# Antibody Fv designs against Sporocytophaga pyridoxamine 5'-phosphate oxidase

Target (residues unprefixed): MVTCKKYTELHDMIKDIKIAMLTTVESNGCLRSVPMTTMQTECEGLVWFFTNFDSQKVEDIRINSCINVTYSDIQKNVFVSVTGKAEVVKDPLKMQELWKPVLTAYFPGGLEDPDLGLLKVSIDEAEYWDSRTGKMIQVWEMSKDAVKS

Starting Fv (heavy chain H:, light chain L:, each numbered sequentially): VH: DVQLQESGPSLVKPSQTLSLTCSVTGDFDEEDAWSWIRKFPGNRLEYMGYVALFGKAYYNPSLKSRISITRDTSKNQYYLDLNSVTTEDTATYYCANYEFDYWGQGTLVTVSA VL: DIVLTQSPATLSVTPGNSVSLSCRASQSVDFVFHWYQQKSHESPRLLIKYISKLQSGIPSRFSGSGSGTDFTLSINSVETEDFGMYFCQQMHKYYATFGGGTKLEIK

Co-folded model of the target and the binder:
């Protein structure tokens, strides 16, 4: 099993922040941000979202996989910026694992919808601001295991 | 726990717009969606539609031309507007979450001149 | 639209006996099929989700079964608090339909 220790602090910060902003690079080079509901963060440095394949964000990602995901918890005054690579995935087993019935409110066709799929985000690095600890900025490089080696 | 409370007028004149508010308090899931259901005299239930987290709404096709369901997330309030009402719209109106675990107590709206 | 037909419209039962309430769909229904109880002057109360999943706080004498177009709510050893209206409900994609209800009353 892949160890969760590498991502435990990040996971603990964002696990209760359901709504994130996903930023993609458009074909003209400009940035576009849309709200997303995070389905799961994993100790392997992965973040998952459901999406429709015919959406603009999926078109953007197919051209340029670089993305940013931001989380904000106003009440706890915690803010997180995650940079990574997104991949569009049709994986029936993973989709079934992540599925919650309330998601039919957003994806009425459910798991049988041929346009439904997943965004798999591999985390490259994260920054966070947490006023509870007195730390305003901390940089975390997640996918660069060889940075010190 | 989650509590839902409907509010609005109990009497509306024909041809006017019926406007109701659902106020939600308690420990509810931020990603939930919020539905309106009505019960006619004679115990017939009708699903009216719902509004999702980012404002997209889905309506019963029979009502689509005159219904609007919206939300104000900052107030945790969810709104029903039903235009051009007739006496056939007299019913008890309920709000509920998407999976119907939580219901408001209902508010009777009578449409009459 | 999927039409749900509940039968019988009224079911009279002596407390302690067991009953079954029927709901028939006009076409095959997926697993999003629920049962509700509604007593006079109260909101509907969710009893069973997804055909057979008993909800928290609901007595174990209630059970649900069925598939396709035929669904059943069973109540073993009916108690006096069980009298009232019962509704079935299905959800297809983005909107629901309800059955006409079965009134459970004392015999």
């Amino acid at each position: 099993m892949v160890t969760c220790k590498k991502y435990t602090e990040l996971h603990d910060m964002i696990k209760d922040i359901k709504i994130a902003m996903l930023t993609t690079v458009e074909s003209n080079g400009c940035l576009r941000s849309v709200p997303m509901t995070t389905m799961q963060t994993e100790c392997e440095g992965l973040v998952w979202f459901f999406t429709n394949f015919d959406s603009q964000k999926v078109e953007d990602i197919r051209i340029n996989s670089c993305i940013n995901v931001t989380y904000s918890d106003i009440q706890k005054n915690v803010f997180v910026s995650v940079t990574g690579k997104a991949e569009v995935v049709k994986d029936p087993l993973k989709m079934q694992e992540l599925w919650k019935p309330v998601l039919t409110a957003y994806f009425p066709g459910g798991l049988e919808d041929p346009d439904l799929g997943l965004l798999k985000v591999s985390i490259d690095e994260a920054e966070y601001w947490d006023s509870r600890t007195g730390k305003m900025i901390q940089v975390w490089e997640m996918s660069k295991d060889a940075v010190k080696s | 726990d989650v509590q839902l409370q409907e509010s609005g007028p109990s009497l509306v004149k024909p041809s006017q717009t019926l406007s109701l508010t659902c106020s939600v308090t308690g420990d509810f899931d931020e990603e939930d969606a919020w539905s309106w259901i009505r019960k006619f005299p004679g115990n017939r239930l009708e699903y009216m539609g719902y509004v999702a987290l980012f404002g997209k709404a889905y309506y019963n096709p029979s009502l689509k031309s005159r219904i609007s369901i919206t939300r104000d997330t900052s107030k945790n309030q969810y709104y029903l507007d039903l235009n051009s009402v007739t006496t056939e719209d007299t019913a008890t109106y309920y709000c509920a979450n998407y999976e119907f675990d939580y219901w408001g107590q209902g508010t009777l709206v009578t449409v009459s001149a | 639209d999927i039409v749900l037909t509940q039968s019988p419209a009224t079911l009279s039962v002596t407390p302690g006996n067991s009953v079954s309430l029927s709901c028939r769909a006009s076409q095959s229904v997926d697993f999003v099929f629920h049962w509700y109880q509604q007593k006079s002057h109260e909101s509907p109360r969710l009893l069973i989700k997804y055909i057979s999943k008993l909800q928290s706080g609901i007595p174990s004498r209630f059970s649900g079964s069925g598939s396709g177009t035929d669904f059943t709510l069973s109540i073993n050893s009916v108690e006096t608090e069980d009298f009232g209206m019962y509704f079935c409900q299905q959800m297809h994609k983005y909107y629901a339909t309800f059955g006409g209800g079965t009134k459970l009353e004392i015999k």

All structures and effects on binding below are computed predictions, not measurements.

## Design 1: H:Tyr50Val + H:Ala52Ile + H:Phe54Ser

After these CDR-H2 mutations, predicted affinity was far below that of the starting Fv, which remained the baseline. H:Tyr50 had packed on Ala105 and hydrogen-bonded to its backbone, H:Ala52 had rested against Tyr106, and H:Phe54 had covered Ile19 and Pro35. The mutant could not be placed reliably. Removing the rings or crowding Tyr106 could each have been responsible.

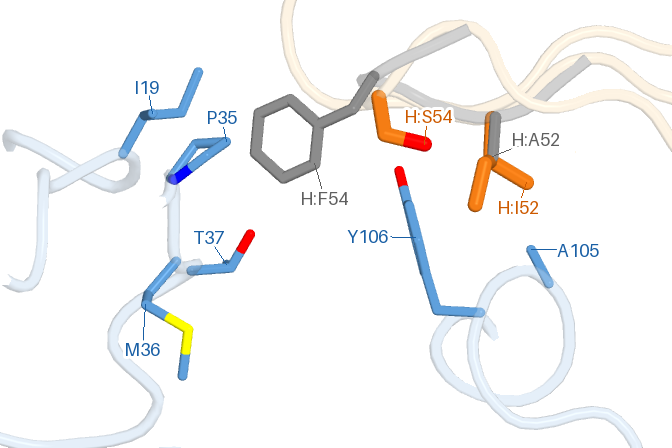
H:Phe54Ser and H:Ala52Ile overlaid on the baseline pose near Ile19, Pro35 and Tyr106, with old side chains gray, new ones orange and target residues blue. Dashes in these pictures mark polar contacts in a single prediction; the text follows the consensus of the predictions, so the two can differ.

## Design 2: H:Leu53Pro

H:Leu53Pro was predicted to be strongly affinity-reducing and was dropped. The leucine had packed against Ile19 and Tyr106 while its backbone hydrogen-bonded to Tyr106. No dependable pose emerged with proline, which has less reach, lacks an amide hydrogen and may have distorted the loop.

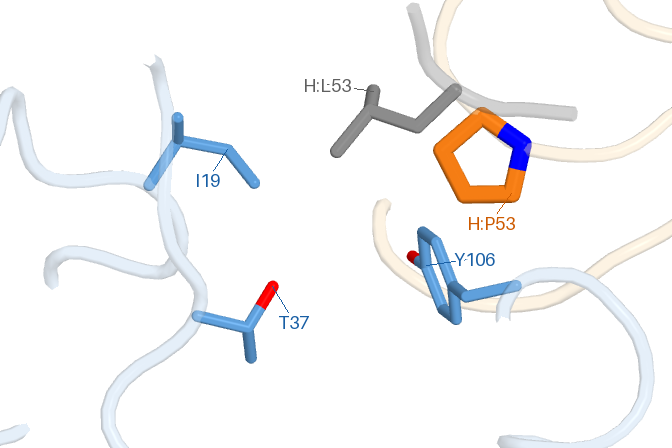
H:Leu53Pro beside Ile19, Thr37 and Tyr106.

## Design 3: H:Leu53Gln + H:Tyr58Phe + L:Tyr94Pro

This combination sharply reduced modelled target engagement and was not kept. Both tyrosines had lain against Pro108, and the mutant's binding mode was uncertain. Polar glutamine plausibly suited the nonpolar contact with Ile19 and Tyr106 poorly, although its effect was not isolated.

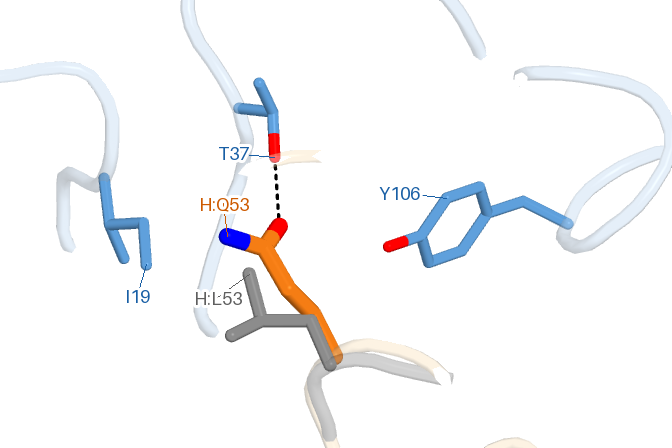
H:Leu53Gln with Ile19, Thr37 and Tyr106.

## Design 4: L:Tyr94Leu

After L:Tyr94Leu, predicted affinity was higher, and this became the baseline. Leucine kept the CDR-L3 packing on Pro108, so that contact did not require an aromatic ring. Elsewhere, H:Lys56 came to rest on Tyr106, while H:Tyr98 lost its packing on Thr104 and its hydrogen bonds to the Thr104 and Ala105 backbone. These shifts did not clearly explain the gain.

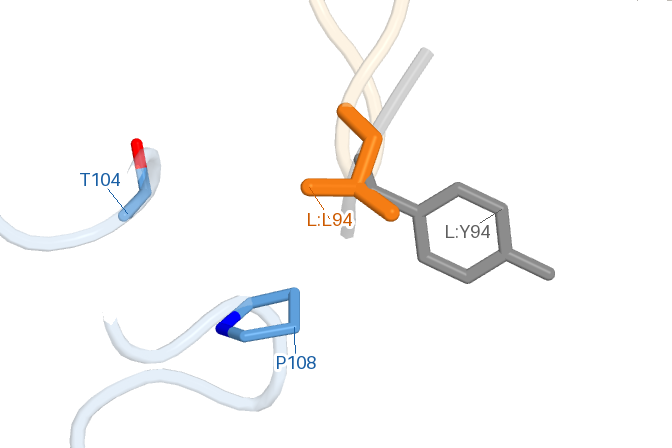
L:Tyr94Leu next to Thr104 and Pro108.

## Design 5: H:Phe54Met + H:Lys56Ser + H:Glu99Arg

The triple mutant was predicted to bind far more weakly, so Design 4 stood. H:Phe54 had packed on Ile19 and Pro35, H:Lys56 on Tyr106, and H:Glu99 on Pro101. Exchanging a ring for a flexible chain, shortening the lysine and reversing a charge left no convincing complex, and no single cause could be assigned.

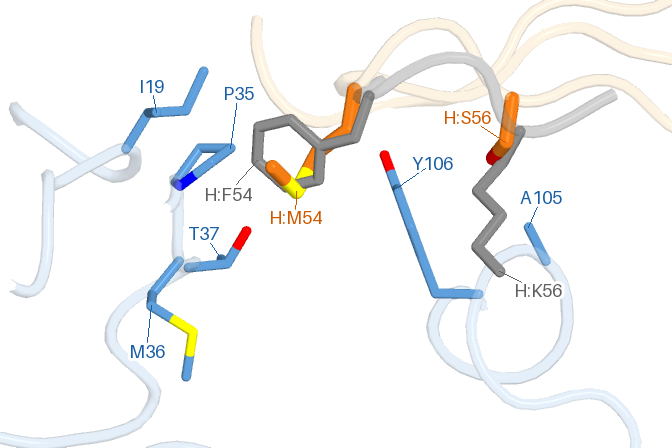
H:Phe54Met and H:Lys56Ser superimposed on the baseline pose near Ile19, Pro35 and Tyr106.

## Design 6: H:Leu53Phe

H:Leu53Phe greatly reduced computed engagement and was discarded. Leucine's fit against Ile19 and Tyr106 gave way to an unresolved pose. Since phenylalanine is also hydrophobic, this result and the proline suggested that the site selected for shape as well.

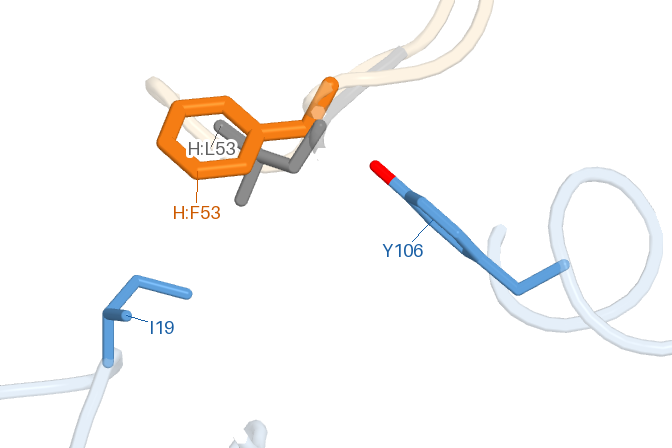
H:Leu53Phe alongside Ile19 and Tyr106.

## Design 7: H:Asp32Glu + H:Tyr98Phe + H:Phe100Leu

With these mutations, predicted affinity rose, and all were carried into the baseline. H:Tyr98 had packed on Val102 and Ala105 and hydrogen-bonded to Thr104. Phenylalanine gave up that bond but packed on all three, consistent with a largely nonpolar face on this helix.

H:Glu32, like the aspartate, only grazed Val102 and Tyr106, and neither residue at H:100 made lasting contact. In CDR-H1, H:Asp29 gained a salt bridge to Lys100 and H:Glu31 gained packing on Tyr106. The benefit belonged to the set as a whole.

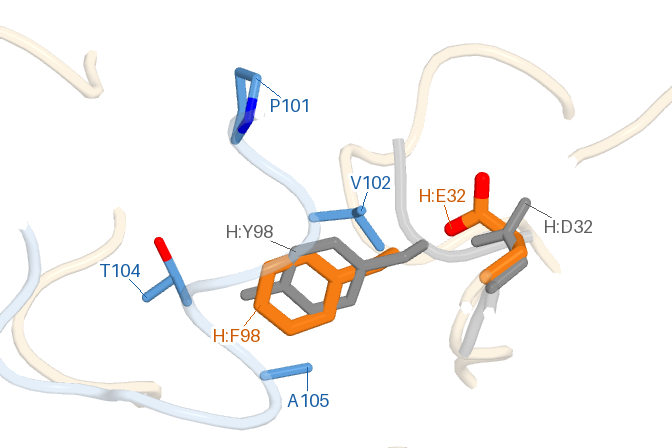
H:Tyr98Phe and H:Asp32Glu near Pro101, Val102, Thr104 and Ala105.

## Design 8: H:Ala52Met + H:Glu99Phe + L:Leu94Phe

This mutant was classed as strongly affinity-reducing in the prediction, leaving Design 7 in place. H:Ala52 had contacted Tyr106, H:Glu99 Pro101, and L:Leu94 both Thr104 and Pro108. Every replacement was larger, and no trustworthy pose resulted. Crowding was plausible, particularly at H:52, whereas L:94 had already accommodated a ring in the starting Fv.

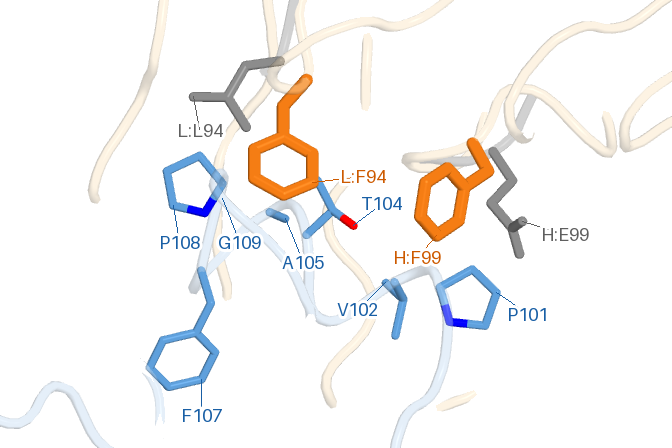
L:Leu94Phe and H:Glu99Phe laid onto the baseline pose near Pro101, Thr104 and Pro108.

## Design 9: H:Glu32Pro + H:Tyr50Gln + H:Ala52Val + H:Leu53Tyr

Modelled engagement fell far below the baseline with this set, which was rejected. H:Glu32 had been marginal to the interface, but the other residues had held Ala105, Tyr106 and Ile19. The mutant's position on the target was unclear. Tyrosine at H:53 may have repeated phenylalanine's apparent misfit, though the other mutations confounded that reading.

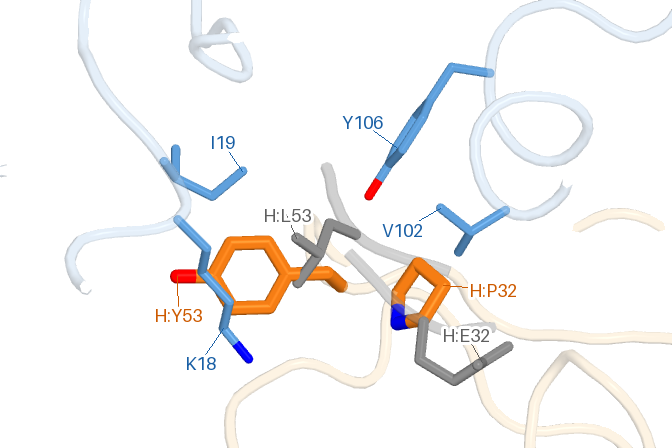
H:Leu53Tyr and H:Glu32Pro with Lys18, Ile19, Val102 and Tyr106.

## Design 10: H:Glu30Gly + H:Tyr50Leu + H:Phe54Ser

After these mutations, expected affinity was much lower, and the baseline was unchanged. H:Glu30 had packed on Lys18 and hydrogen-bonded to its backbone, H:Tyr50 had engaged Ala105, and H:Phe54 had covered Ile19, Pro35 and Met36. The smaller replacements yielded no reliable complex, perhaps because too much contact surface disappeared at once.

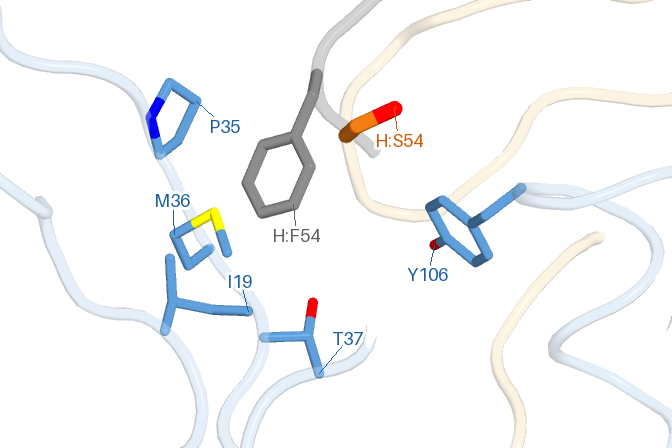
H:Phe54Ser overlaid on the baseline pose beside Ile19, Pro35 and Met36.

## Design 11: L:Asp30Ser + L:Gln55Glu + L:Met91Arg + L:Leu94Gln

This light-chain mutant was predicted to be affinity-enhancing and became the baseline. L:30, L:55 and L:91 had no persistent target contact before or after. L:Gln94 retained leucine's packing on Pro108 but not on Thr104, and neighboring L:Lys93 also settled against Pro108. Both polar side chains have methylene groups that can lie against a proline ring. The contacts explained little of the gain, and indirect effects remained possible.

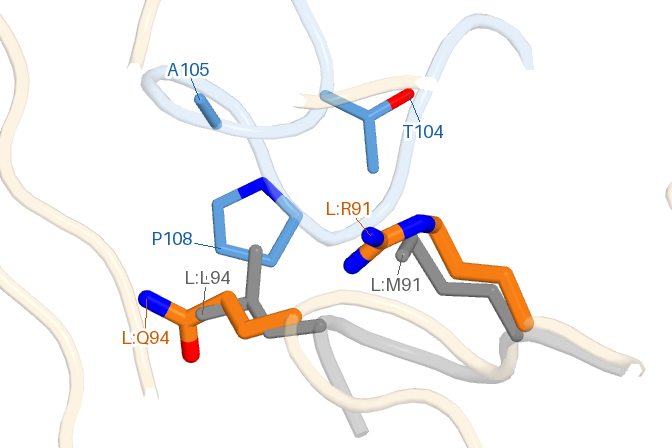
L:Leu94Gln and L:Met91Arg with Thr104, Ala105 and Pro108.

## Design 12: H:Tyr50Phe

H:Tyr50Phe left computed engagement about the same, and Design 11 was retained. The ring still packed on Ala105, but the hydrogen bond to its backbone went with the hydroxyl. L:Gln94 gained a bond to that same backbone and may have compensated. The hydroxyl thus appeared dispensable in this background.

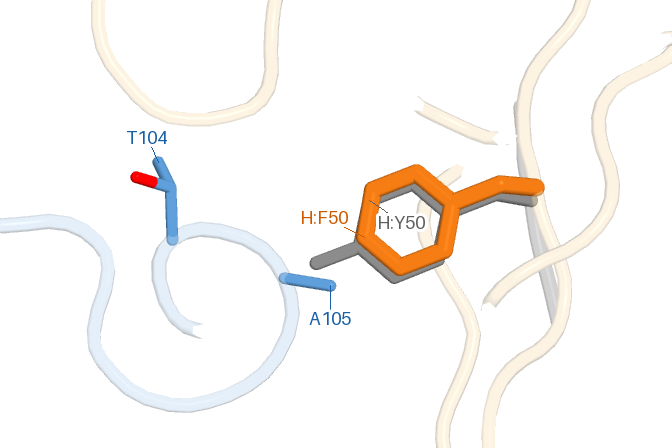
H:Tyr50Phe beside Thr104 and Ala105.

## Design 13: H:Glu30Asp + H:Tyr50Gly + H:Phe54Leu + L:Lys93Thr

After these mutations, predicted affinity was far lower, and none was kept. H:Gly50 lost contact with Ala105, L:Thr93 only brushed Thr104 and Pro108, and H:30 stayed peripheral. H:Glu31, though unmutated, lost its Lys100 salt bridge, its packing on Thr37 and its backbone hydrogen bond to Tyr106.

H:Leu54 kept Ile19 and Pro35, added packing on Met36 and Tyr106, and bonded to Tyr106 through its backbone. H:Glu32, H:Leu53 and H:Tyr58 picked up Val102, Lys18 and Ala105, respectively. These additions apparently could not replace the lost anchors.

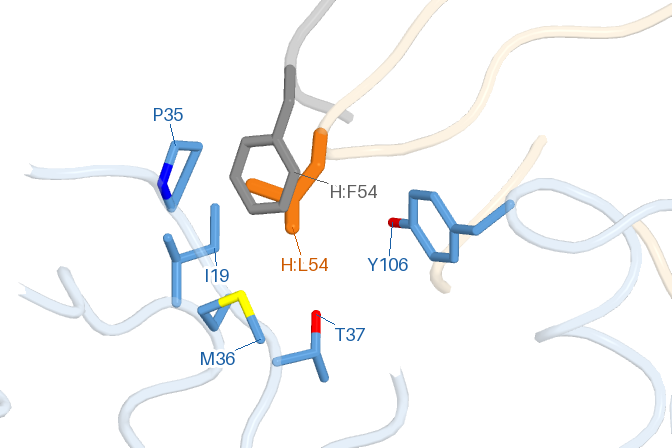
H:Phe54Leu against Ile19, Pro35, Met36 and Tyr106.

## Design 14: H:Glu30Gln + H:Glu31Tyr + H:Tyr50Ile + H:Phe54His

This mutant was predicted to be strongly affinity-reducing and was set aside. H:Glu30 had only skimmed Lys18 and Ile19, but H:Glu31 had formed salt bridges with Lys18 and Lys100 besides contacting Thr37 and Tyr106. Tyrosine could not supply that charge. H:50 also lost its ring over Ala105, and H:54 became more polar beside Ile19 and Pro35. No pose was credible, and the causes could not be separated.

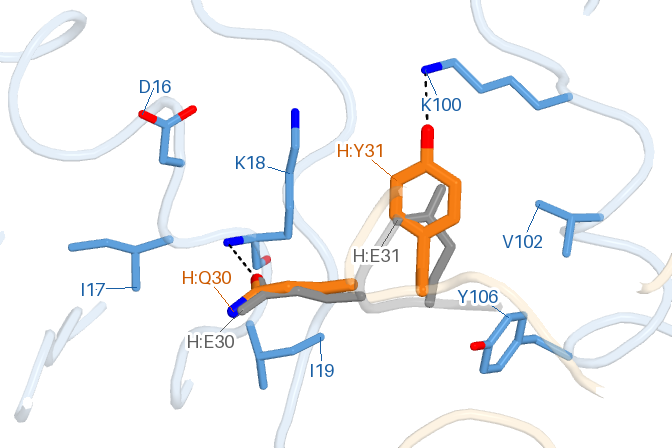
H:Glu31Tyr and H:Glu30Gln near Lys18, Ile19, Lys100 and Tyr106.

## The resulting Fv

Design 11 was best overall, with a confidently modelled interface and far better predicted binding than the start. It carried H:Asp32Glu + H:Tyr98Phe + H:Phe100Leu + L:Asp30Ser + L:Gln55Glu + L:Met91Arg + L:Tyr94Gln.

Sequence: VH: DVQLQESGPSLVKPSQTLSLTCSVTGDFDEEEAWSWIRKFPGNRLEYMGYVALFGKAYYNPSLKSRISITRDTSKNQYYLDLNSVTTEDTATYYCANFELDYWGQGTLVTVSA VL: DIVLTQSPATLSVTPGNSVSLSCRASQSVSFVFHWYQQKSHESPRLLIKYISKLESGIPSRFSGSGSGTDFTLSINSVETEDFGMYFCQQRHKQYATFGGGTKLEIK

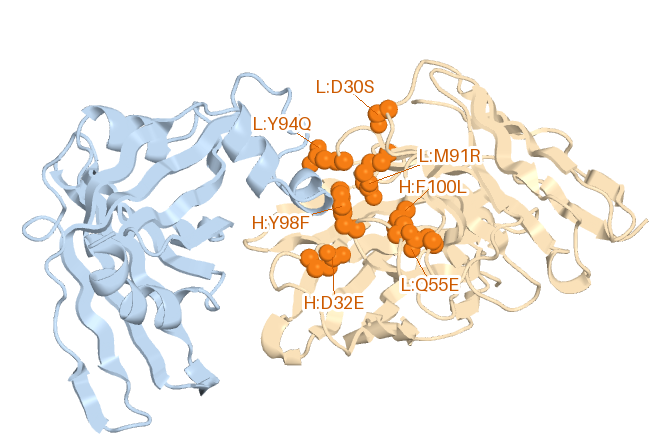
The whole final complex, with the target pale blue, the binder pale orange and side chains differing from the start as orange spheres.

## What the target favored

The predictions favored preserving CDR-H2 around Ile19, Pro35, Ala105 and Tyr106. The firmest evidence was for leucine at H:53, where proline and phenylalanine each cost heavily alone. They also favored an aromatic ring at H:50, alanine at H:52 and phenylalanine at H:54, although the unfavorable replacements there always came with other mutations.

The best model paired acidic H:Asp29 with Lys100 and H:Glu31 with both Lys18 and Lys100. It placed nonpolar H:Phe98 on Val102, Thor104 and Ala105, with H:Glu99 on Pro101 and H:Lys56 on Tyr106. At Pro108, leucine or glutamine at L:94 served, the latter together with L:Lys93.

The predictions argued against reshaping H:53, enlarging H:52, removing the ring at H:50 or giving up the charge at H:31. The modelled gains came from sets of changes in CDR-H1, CDR-H3 and the light chain that left the CDR-H2 sequence intact.